# Mutating an antibody Fv against a Desulfovibrio XRE-family transcriptional regulator

The target, an XRE-family transcriptional regulator from Desulfovibrio: MLRSNLKKIMNEKKVTYKELEARTGLSSQTITRARNHLIIECRMSTLLNIAQALDVKVKDLFSE

The starting Fv: VH: QVQLVQSGAEVKKPGASVKVSCKASGYISPSSILHWVRQAPGQGLEWIGEFRYFFSKTNYNEKFKSKATMTVDTSTNTAYMELSSLRSEDTAVYYCASRHFDGGAGGLDYWGQGTLVTVSS VL: DIQMTQSPSSLSASVGDRVTITCSASSSVYNLYWYQQKPGKAPKLLIYDASKLQSGVPSRFSGSGSGTDYTFTISSLQPEDIATYYCQQFRAYSSTFGQGTKVEIK

The two are predicted to dock like this:
């Protein structure tokens, strides 16, 4: 089962919702979806935006 | 594979400006990041700033904010760095280097050959 | 604003010796990289993500560490390893190099 790793990464890097919103221009709603199982519904452009803002690879946003 | 080819060496007088170019060939993805790094003679590496293709945005080391202006011409895949009000302590080799999260290690994966800028009176 | 401190600033060792270089960050970092720079040449990436070996890099090079403390090791120094070695970290939208470690053969 493909799961989101975003919450873990944000905690490890101490990046808040507010900071990630500022870096990406994404809504808190979009960030919340990317933090749970609904990450599979996010557009690849959204995931690239998040990955770039957190200095990780897109694949790092997922775990099995 | 990406190759970064920089413009040739420059000799400038104090107070002048110089514009260094960095032409990229090969695949540049939206996740790519172009960096500028300098190295004064006999000294270590010093990070100047980055351009993030995805955001079309520059981020500067605070030390260089008033010294360097970085731009990119996406139609030619050429990055530029202009250094203003040159002083003798700006004498250095200036490198462009790129990070690639898609297919690269995510460090500074590819480097230009460097451009020597010499500032002398 | 993360400062990276390398130690030692220079060292001299014999061929076959184990060489260890450390890099300390003023606060935790995640993406720690090691570069080799030979005189007159651009730096070359050796180690990414603290411990992963870049393609084409000899296995005598290795890295370890996490948080603030990182180590770079050459298990058996070779003549072609004469170079200056740098660590580098990335945080969102900024980066810092260590000051470098010059490695020589005595």

The site spans target residues from Lys13 to Arg23 and from Ser45 to Val58. Initially, VH Phe54 and VH Phe55 lie against the helix bearing Leu48, Asn49 and Gln52, while VH Arg52 and VH Arg99 form salt bridges with Asp55 in the following loop. VL reaches Lys13, Arg23, Ala53 and Asp55.

Binder residues are marked VH or VL and numbered sequentially along each chain; unmarked residues are the target's. Every structure and outcome here is a computer prediction, with nothing measured at the bench. Each trial modifies the best design so far and is compared with it.

1. What follows from tyrosine in place of VH Phe101 and glycine in place of VL Tyr93? The pair ranks worse. The original rings rest against Asp55 to Lys57 and against Arg23 and Ala53, respectively. The variant cannot be placed reliably, so its contacts offer no explanation.

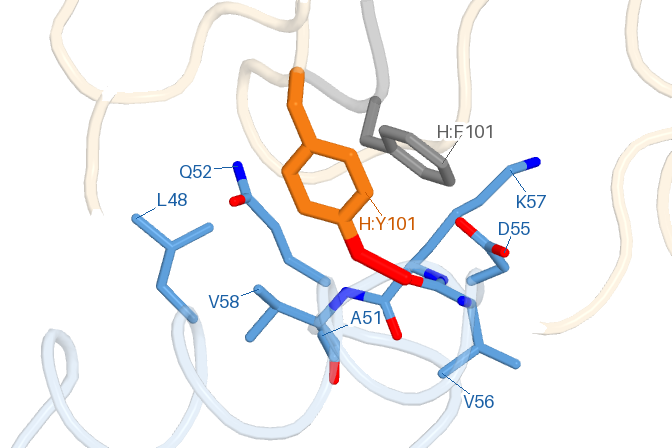
Tyrosine (orange) in place of VH Phe101 (gray), with target residues including Asp55 and Lys57 in blue. Here and below, any dashes link polar atoms that lie close in one sampled model; the text goes by what most predictions agree on, which may be fewer bonds.

2. What about alanine in place of VH Thr58, serine in place of VH His100 and glycine in place of VL Tyr93? The predicted effect is positive, and all three are kept. Neither VH position makes steady contact, and the glycine only grazes Arg23 and Ala53. The Fv shifts: VH Ser31 and VH Phe55 gain Leu48, while VH Arg52 trades its Asp55 salt bridge for a hydrogen bond to Asn49. Removing the ring may permit this, but no mutation is isolated.

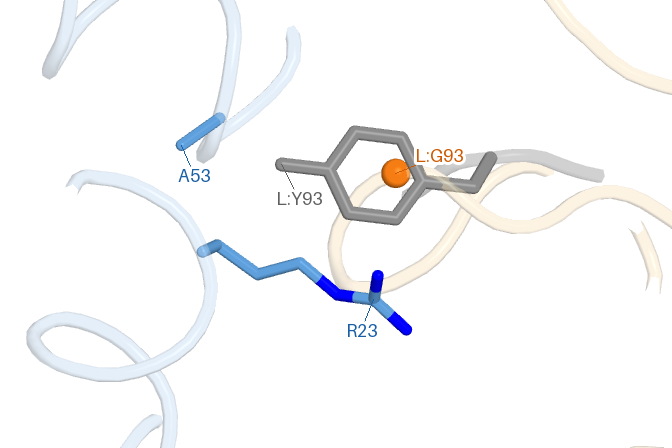
Glycine in place of VL Tyr93, beside Arg23 and Ala53.

3. How do tryptophan in place of VH Arg52, tyrosine in place of VH Phe101 and leucine in place of VL Ala92 fare? They are computed to be unfavorable. The tryptophan and leucine both meet Arg23 and Ala53, and the tyrosine meets Lys57. However, the arginine's hydrogen bond to Asn49 disappears, as does VL Tyr30's to Lys13. Added packing apparently fails to repay these losses.

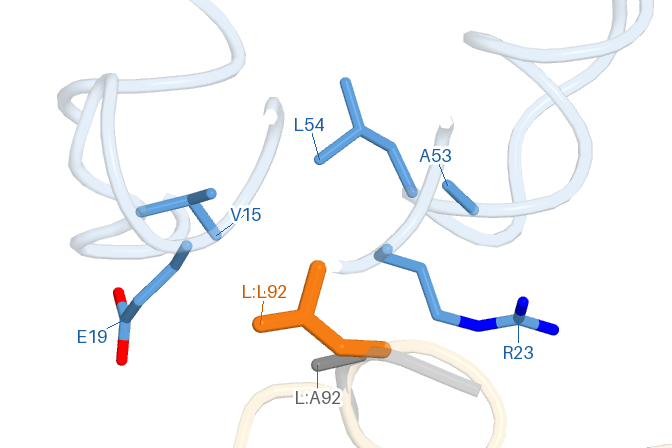
Leucine in place of VL Ala92, near Val15, Glu19 and Arg23.

4. What comes of valine in place of VH Ser31 and arginine in place of VL Asn31? The design ranks far worse. The serine touches Leu48 and Gln52, and the asparagine hydrogen-bonds to Asp55's backbone and side chain. Arginine may be too long for that role, though there is no dependable pose to confirm it.

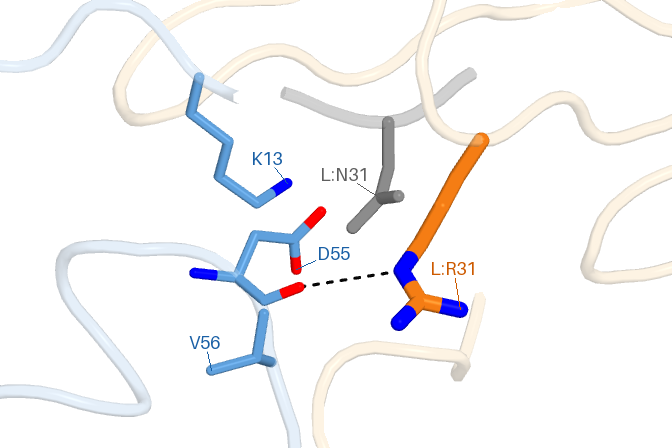
Arginine in place of VL Asn31, near Lys13 and Asp55.

5. And glutamine in place of VL Ala92, with aspartate in place of VL Gly93? The predicted effect is strongly negative. Glutamine retains the Arg23 contacts but loses Glu19, which also loses its hydrogen bond from VL Tyr30. The aspartate merely brushes Arg23, forming no salt bridge despite the opposite charge.

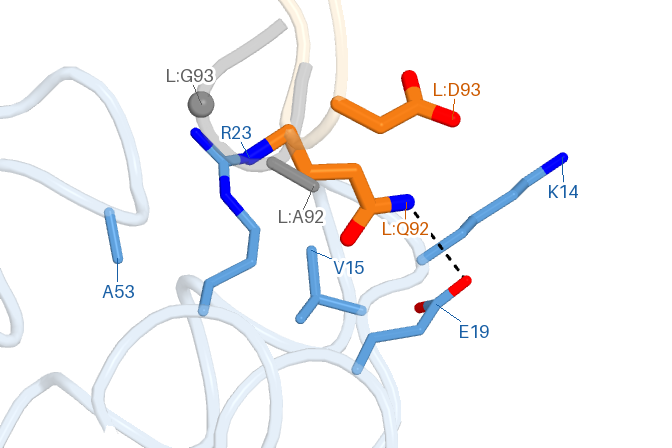
Glutamine and aspartate in place of VL Ala92 and VL Gly93, near Glu19 and Arg23.

6. What does glutamate do in place of both VH Arg52 and VL Gly93? It is predicted to be very damaging. The arginine that donates a hydrogen bond to Asn49 is gone, and no trustworthy pose emerges. Extra negative charge may suit a site containing Glu19 and Asp55 poorly, but that is conjecture.

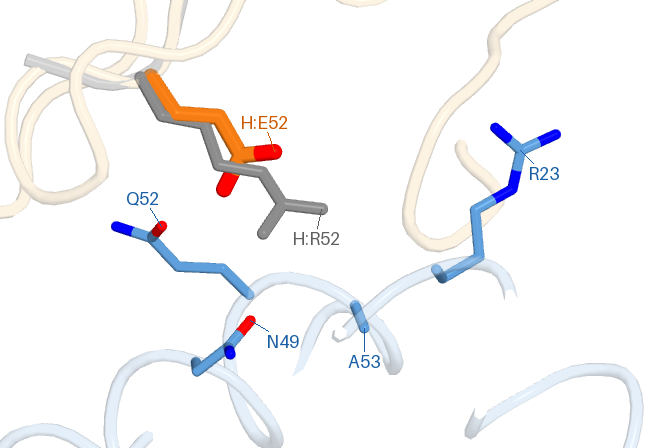
Glutamate in place of VH Arg52, overlaid on the earlier pose near Asn49 and Gln52.

7. How do lysine in place of VH Arg99 and tyrosine in place of VH Phe101 compare? They rank better and are carried forward. Lysine preserves the Asp55 salt bridge. Whereas phenylalanine only skims Leu48, tyrosine lies against Asp55 and Lys57 and hydrogen-bonds to Asp55, a natural partner for a hydroxyl. The same tyrosine appears in unsuccessful trials 1 and 3, so the accompanying mutations seem to matter.

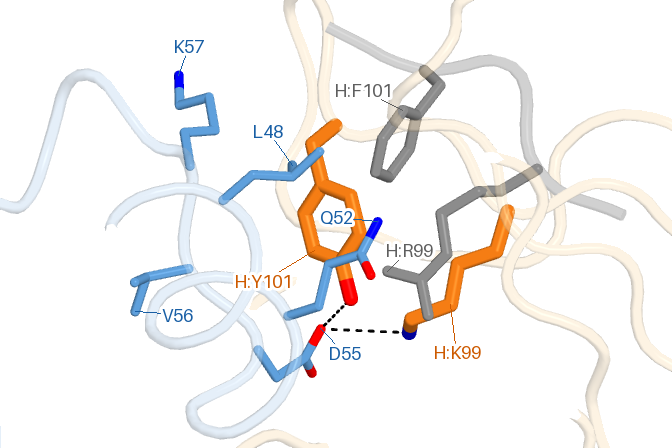
Lysine and tyrosine in place of VH Arg99 and VH Phe101, near Asp55 and Lys57.

8. What happens with isoleucine in place of VH Phe54 and tryptophan in place of VH Phe55? The result is far inferior by the score. Isoleucine loses Ser45, and tryptophan gives up Leu48 while gaining a hydrogen bond to Asn49. Two phenyl rings probably cover the hydrophobic Leu48 better.

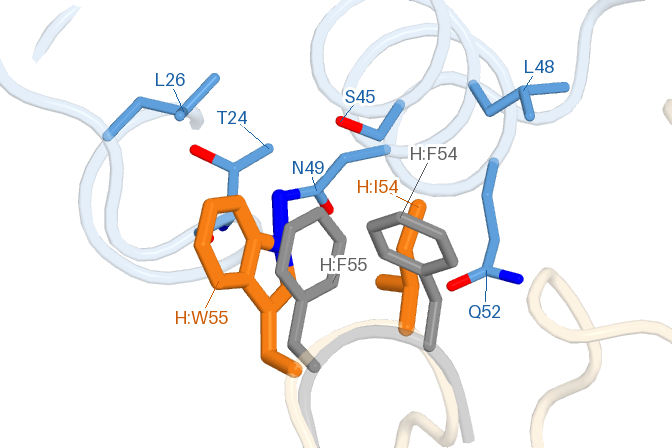
Isoleucine and tryptophan in place of VH Phe54 and VH Phe55, overlaid near Ser45, Leu48 and Asn49.

9. What of asparagine in place of VH Ser31 and tyrosine in place of VL Asn31? They are computed to be highly unfavorable. The new asparagine adds packing against Leu48, but the tyrosine hydrogen-bonds only to Asp55's backbone, losing the bond to its side chain. VH Ile33's packing and VH Arg52's hydrogen bond at Gln52 also go. A compact amide may fit best beside Asp55.

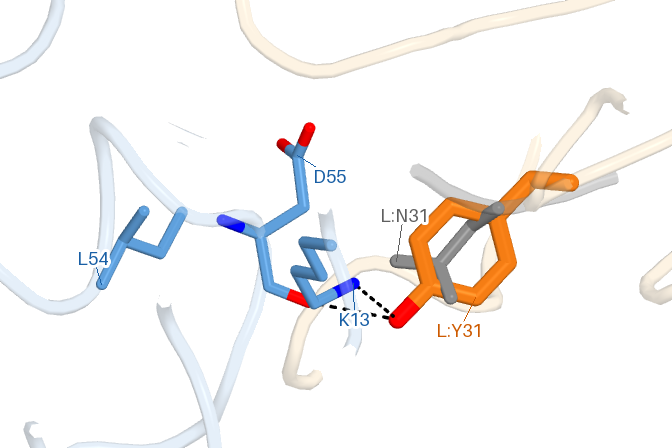
Tyrosine in place of VL Asn31, near Lys13, Leu54 and Asp55.

10. Where do serine in place of VH Arg52 and histidine in place of VL Tyr33 lead? The variant ranks worse. Serine still bonds to Gln52 but no longer to Asn49, and histidine drops the tyrosine's bond to Asp55. Both replacements are plausibly too short.

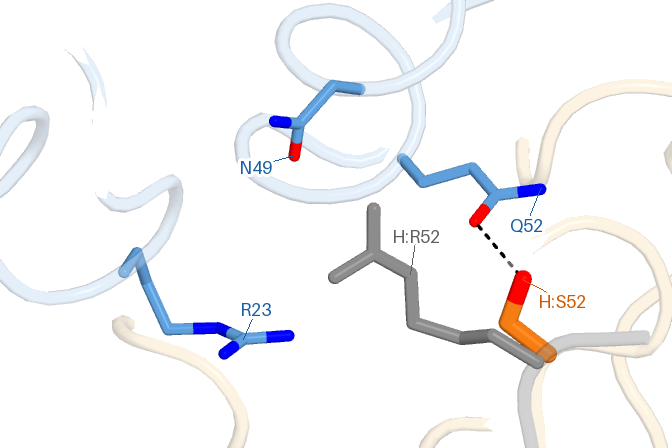
Serine in place of VH Arg52, near Asn49 and Gln52.

11. What results from proline in place of VH Ala105 and tryptophan in place of VL Ser95? The pair is predicted to be advantageous and is retained. Tryptophan rests on Asp55, where serine had no steady contact. Alanine scarcely reached Asp55, whereas proline's backbone hydrogen-bonds to Lys57. New backbone bonds also join VH Ser100 to Lys57 and VH Tyr101 to Val58. Proline may stiffen this loop usefully, though the two contributions cannot be separated.

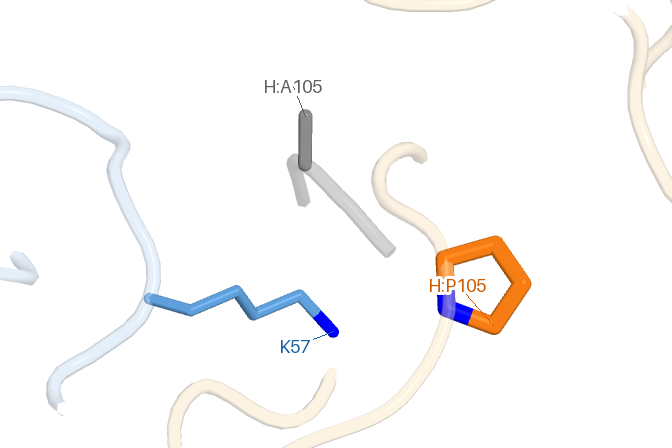
Proline in place of VH Ala105, overlaid beside Lys57.

12. How about asparagine in place of VH Phe55 and lysine in place of VL Phe90? The predicted effect is sharply negative. The first ring covers Leu48 and Asn49, the second Ala53 and Asp55. Polar replacements presumably forfeit that packing, although the variant's pose is too uncertain to tell.

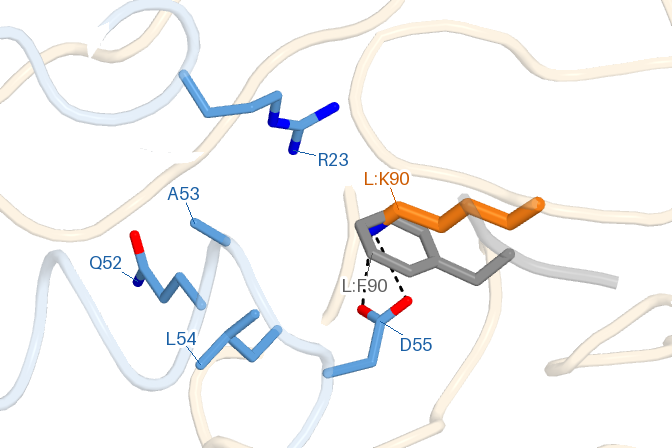
Lysine in place of VL Phe90, near Ala53 and Asp55.

13. What do tyrosine in place of VH Gly103 and glutamate in place of VL Asn31 bring? Together they rank much worse. Glutamate forms a salt bridge with Lys13 but puts negative charge beside Asp55, where asparagine supplied hydrogen bonds. Tyrosine loses the glycine's backbone bond to Lys57, and neighboring bonds to Lys57 and Val58 vanish. Repulsion and loop distortion may both contribute.

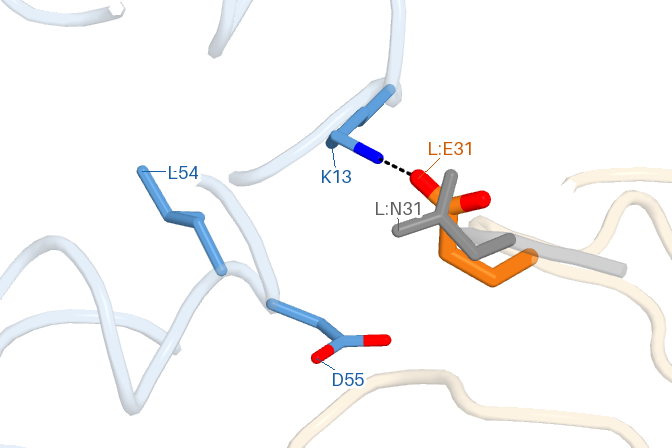
Glutamate in place of VL Asn31, near Lys13 and Asp55.

14. What is the effect of phenylalanine in place of VL Tyr30 and tyrosine in place of VL Arg91? The design is inferior by the score. Both original residues engage Glu19, by hydrogen bond and salt bridge respectively, and both bond to Lys13. In a shifted pose, their replacements offer only packing around Lys13 and Lys14, suggesting that the polar groups matter.

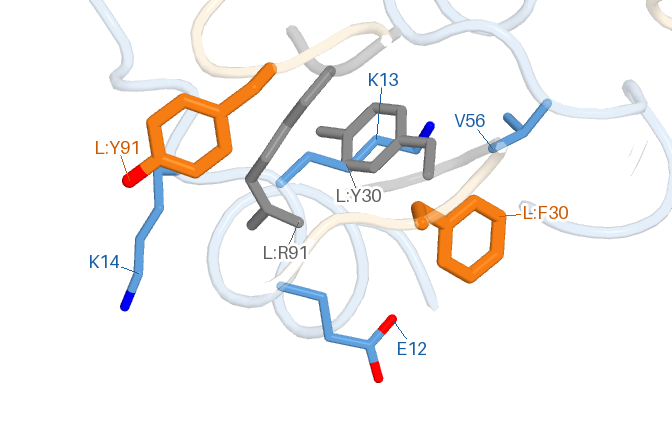
Phenylalanine and tyrosine in place of VL Tyr30 and VL Arg91, overlaid near Lys13 and Lys14.

15. How does the Fv take tryptophan in place of VH Phe54 and histidine in place of VL Tyr33? The combination is computed to be very unfavorable. Despite its size, tryptophan hardly reaches Ser45 and Leu48, which phenylalanine covers. Histidine again loses the Asp55 bond, but never appears alone, so its share is unknown.

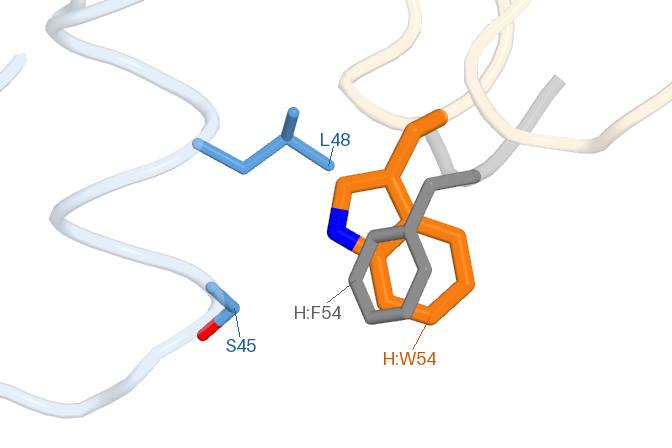
Tryptophan in place of VH Phe54, beside Ser45 and Leu48.

16. And leucine in place of VH Phe54, with tryptophan in place of VH Tyr101? This ranks far worse. Leucine keeps Leu48 but loses Ser45. The pose shifts, and tryptophan lies on Leu48, Ala51 and Gln52 without the tyrosine's bonds to Asp55 and Val58, probably loosening the modelled hold on the target loop.

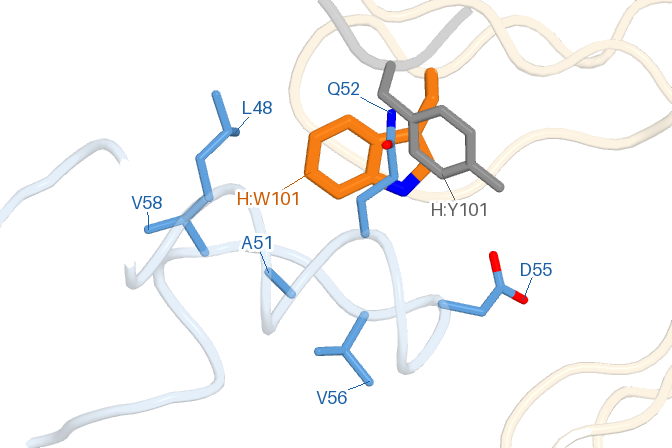
Tryptophan in place of VH Tyr101, overlaid near Gln52, Asp55 and Val58.

17. What changes with leucine in place of VH Pro30 and tyrosine in place of VH Asp102? They are predicted to be severely damaging. Neither position has more than glancing contact before or after. The cost seems indirect: the loop makes new backbone bonds to Val56, while VH Ser100 loses its bond to Lys57 and VH Tyr101 its bond to Asp55.

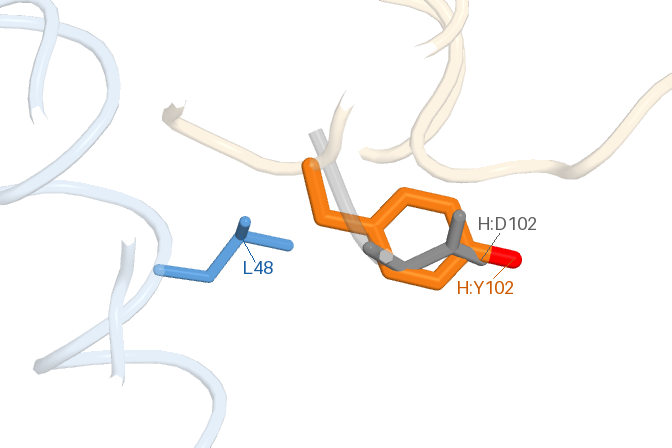
Tyrosine in place of VH Asp102, overlaid near Leu48.

The best design overall comes from trial 11. It carries VH Ala58, VH Lys99, VH Ser100, VH Tyr101, VH Pro105, VL Gly93 and VL Trp95, ranks far better than the start, and has a confidently predicted interface.

Its sequence: VH: QVQLVQSGAEVKKPGASVKVSCKASGYISPSSILHWVRQAPGQGLEWIGEFRYFFSKANYNEKFKSKATMTVDTSTNTAYMELSSLRSEDTAVYYCASKSYDGGPGGLDYWGQGTLVTVSS VL: DIQMTQSPSSLSASVGDRVTITCSASSSVYNLYWYQQKPGKAPKLLIYDASKLQSGVPSRFSGSGSGTDYTFTISSLQPEDIATYYCQQFRAGSWTFGQGTKVEIK

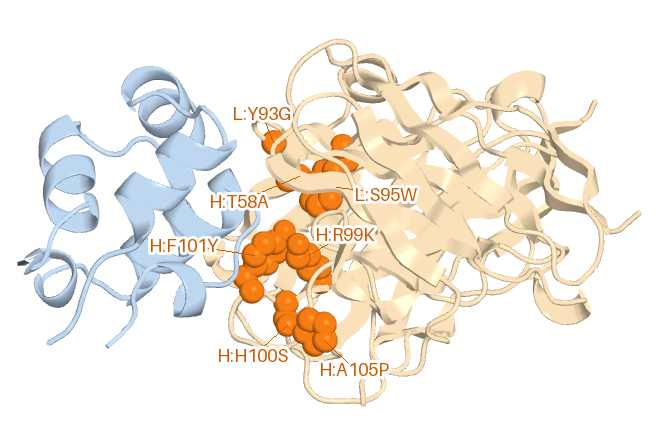
The final complex, with the target pale blue, the binder pale orange and side chains that differ from the start as orange spheres.

The predictions favor surrounding Asp55 with a positive charge from VH Lys99, hydrogen bonds from VH Tyr101, VL Asn31 and VL Tyr33, and aromatic packing from VL Phe90 and VL Trp95. Next to it, they favor a loop whose backbone can bond to Lys57, through VH Ser100, VH Gly103, VH Gly104 and VH Pro105.

Along the helix, the preferred arrangement puts VH Phe54 and VH Phe55 over Leu48, the small VH Ser31 beside Gln52, and the long donor VH Arg52 between Asn49 and Gln52. At Lys13 and Glu19, it uses the polar contacts of VL Tyr30 and VL Arg91, with small residues at VL positions 92 and 93.

Because the mutations come in groups, these preferences are inferences. They argue against placing acids near Asp55, resizing the paired phenylalanines, adding bulk at VH positions 102 and 103, or trading established hydrogen bonds for packing alone.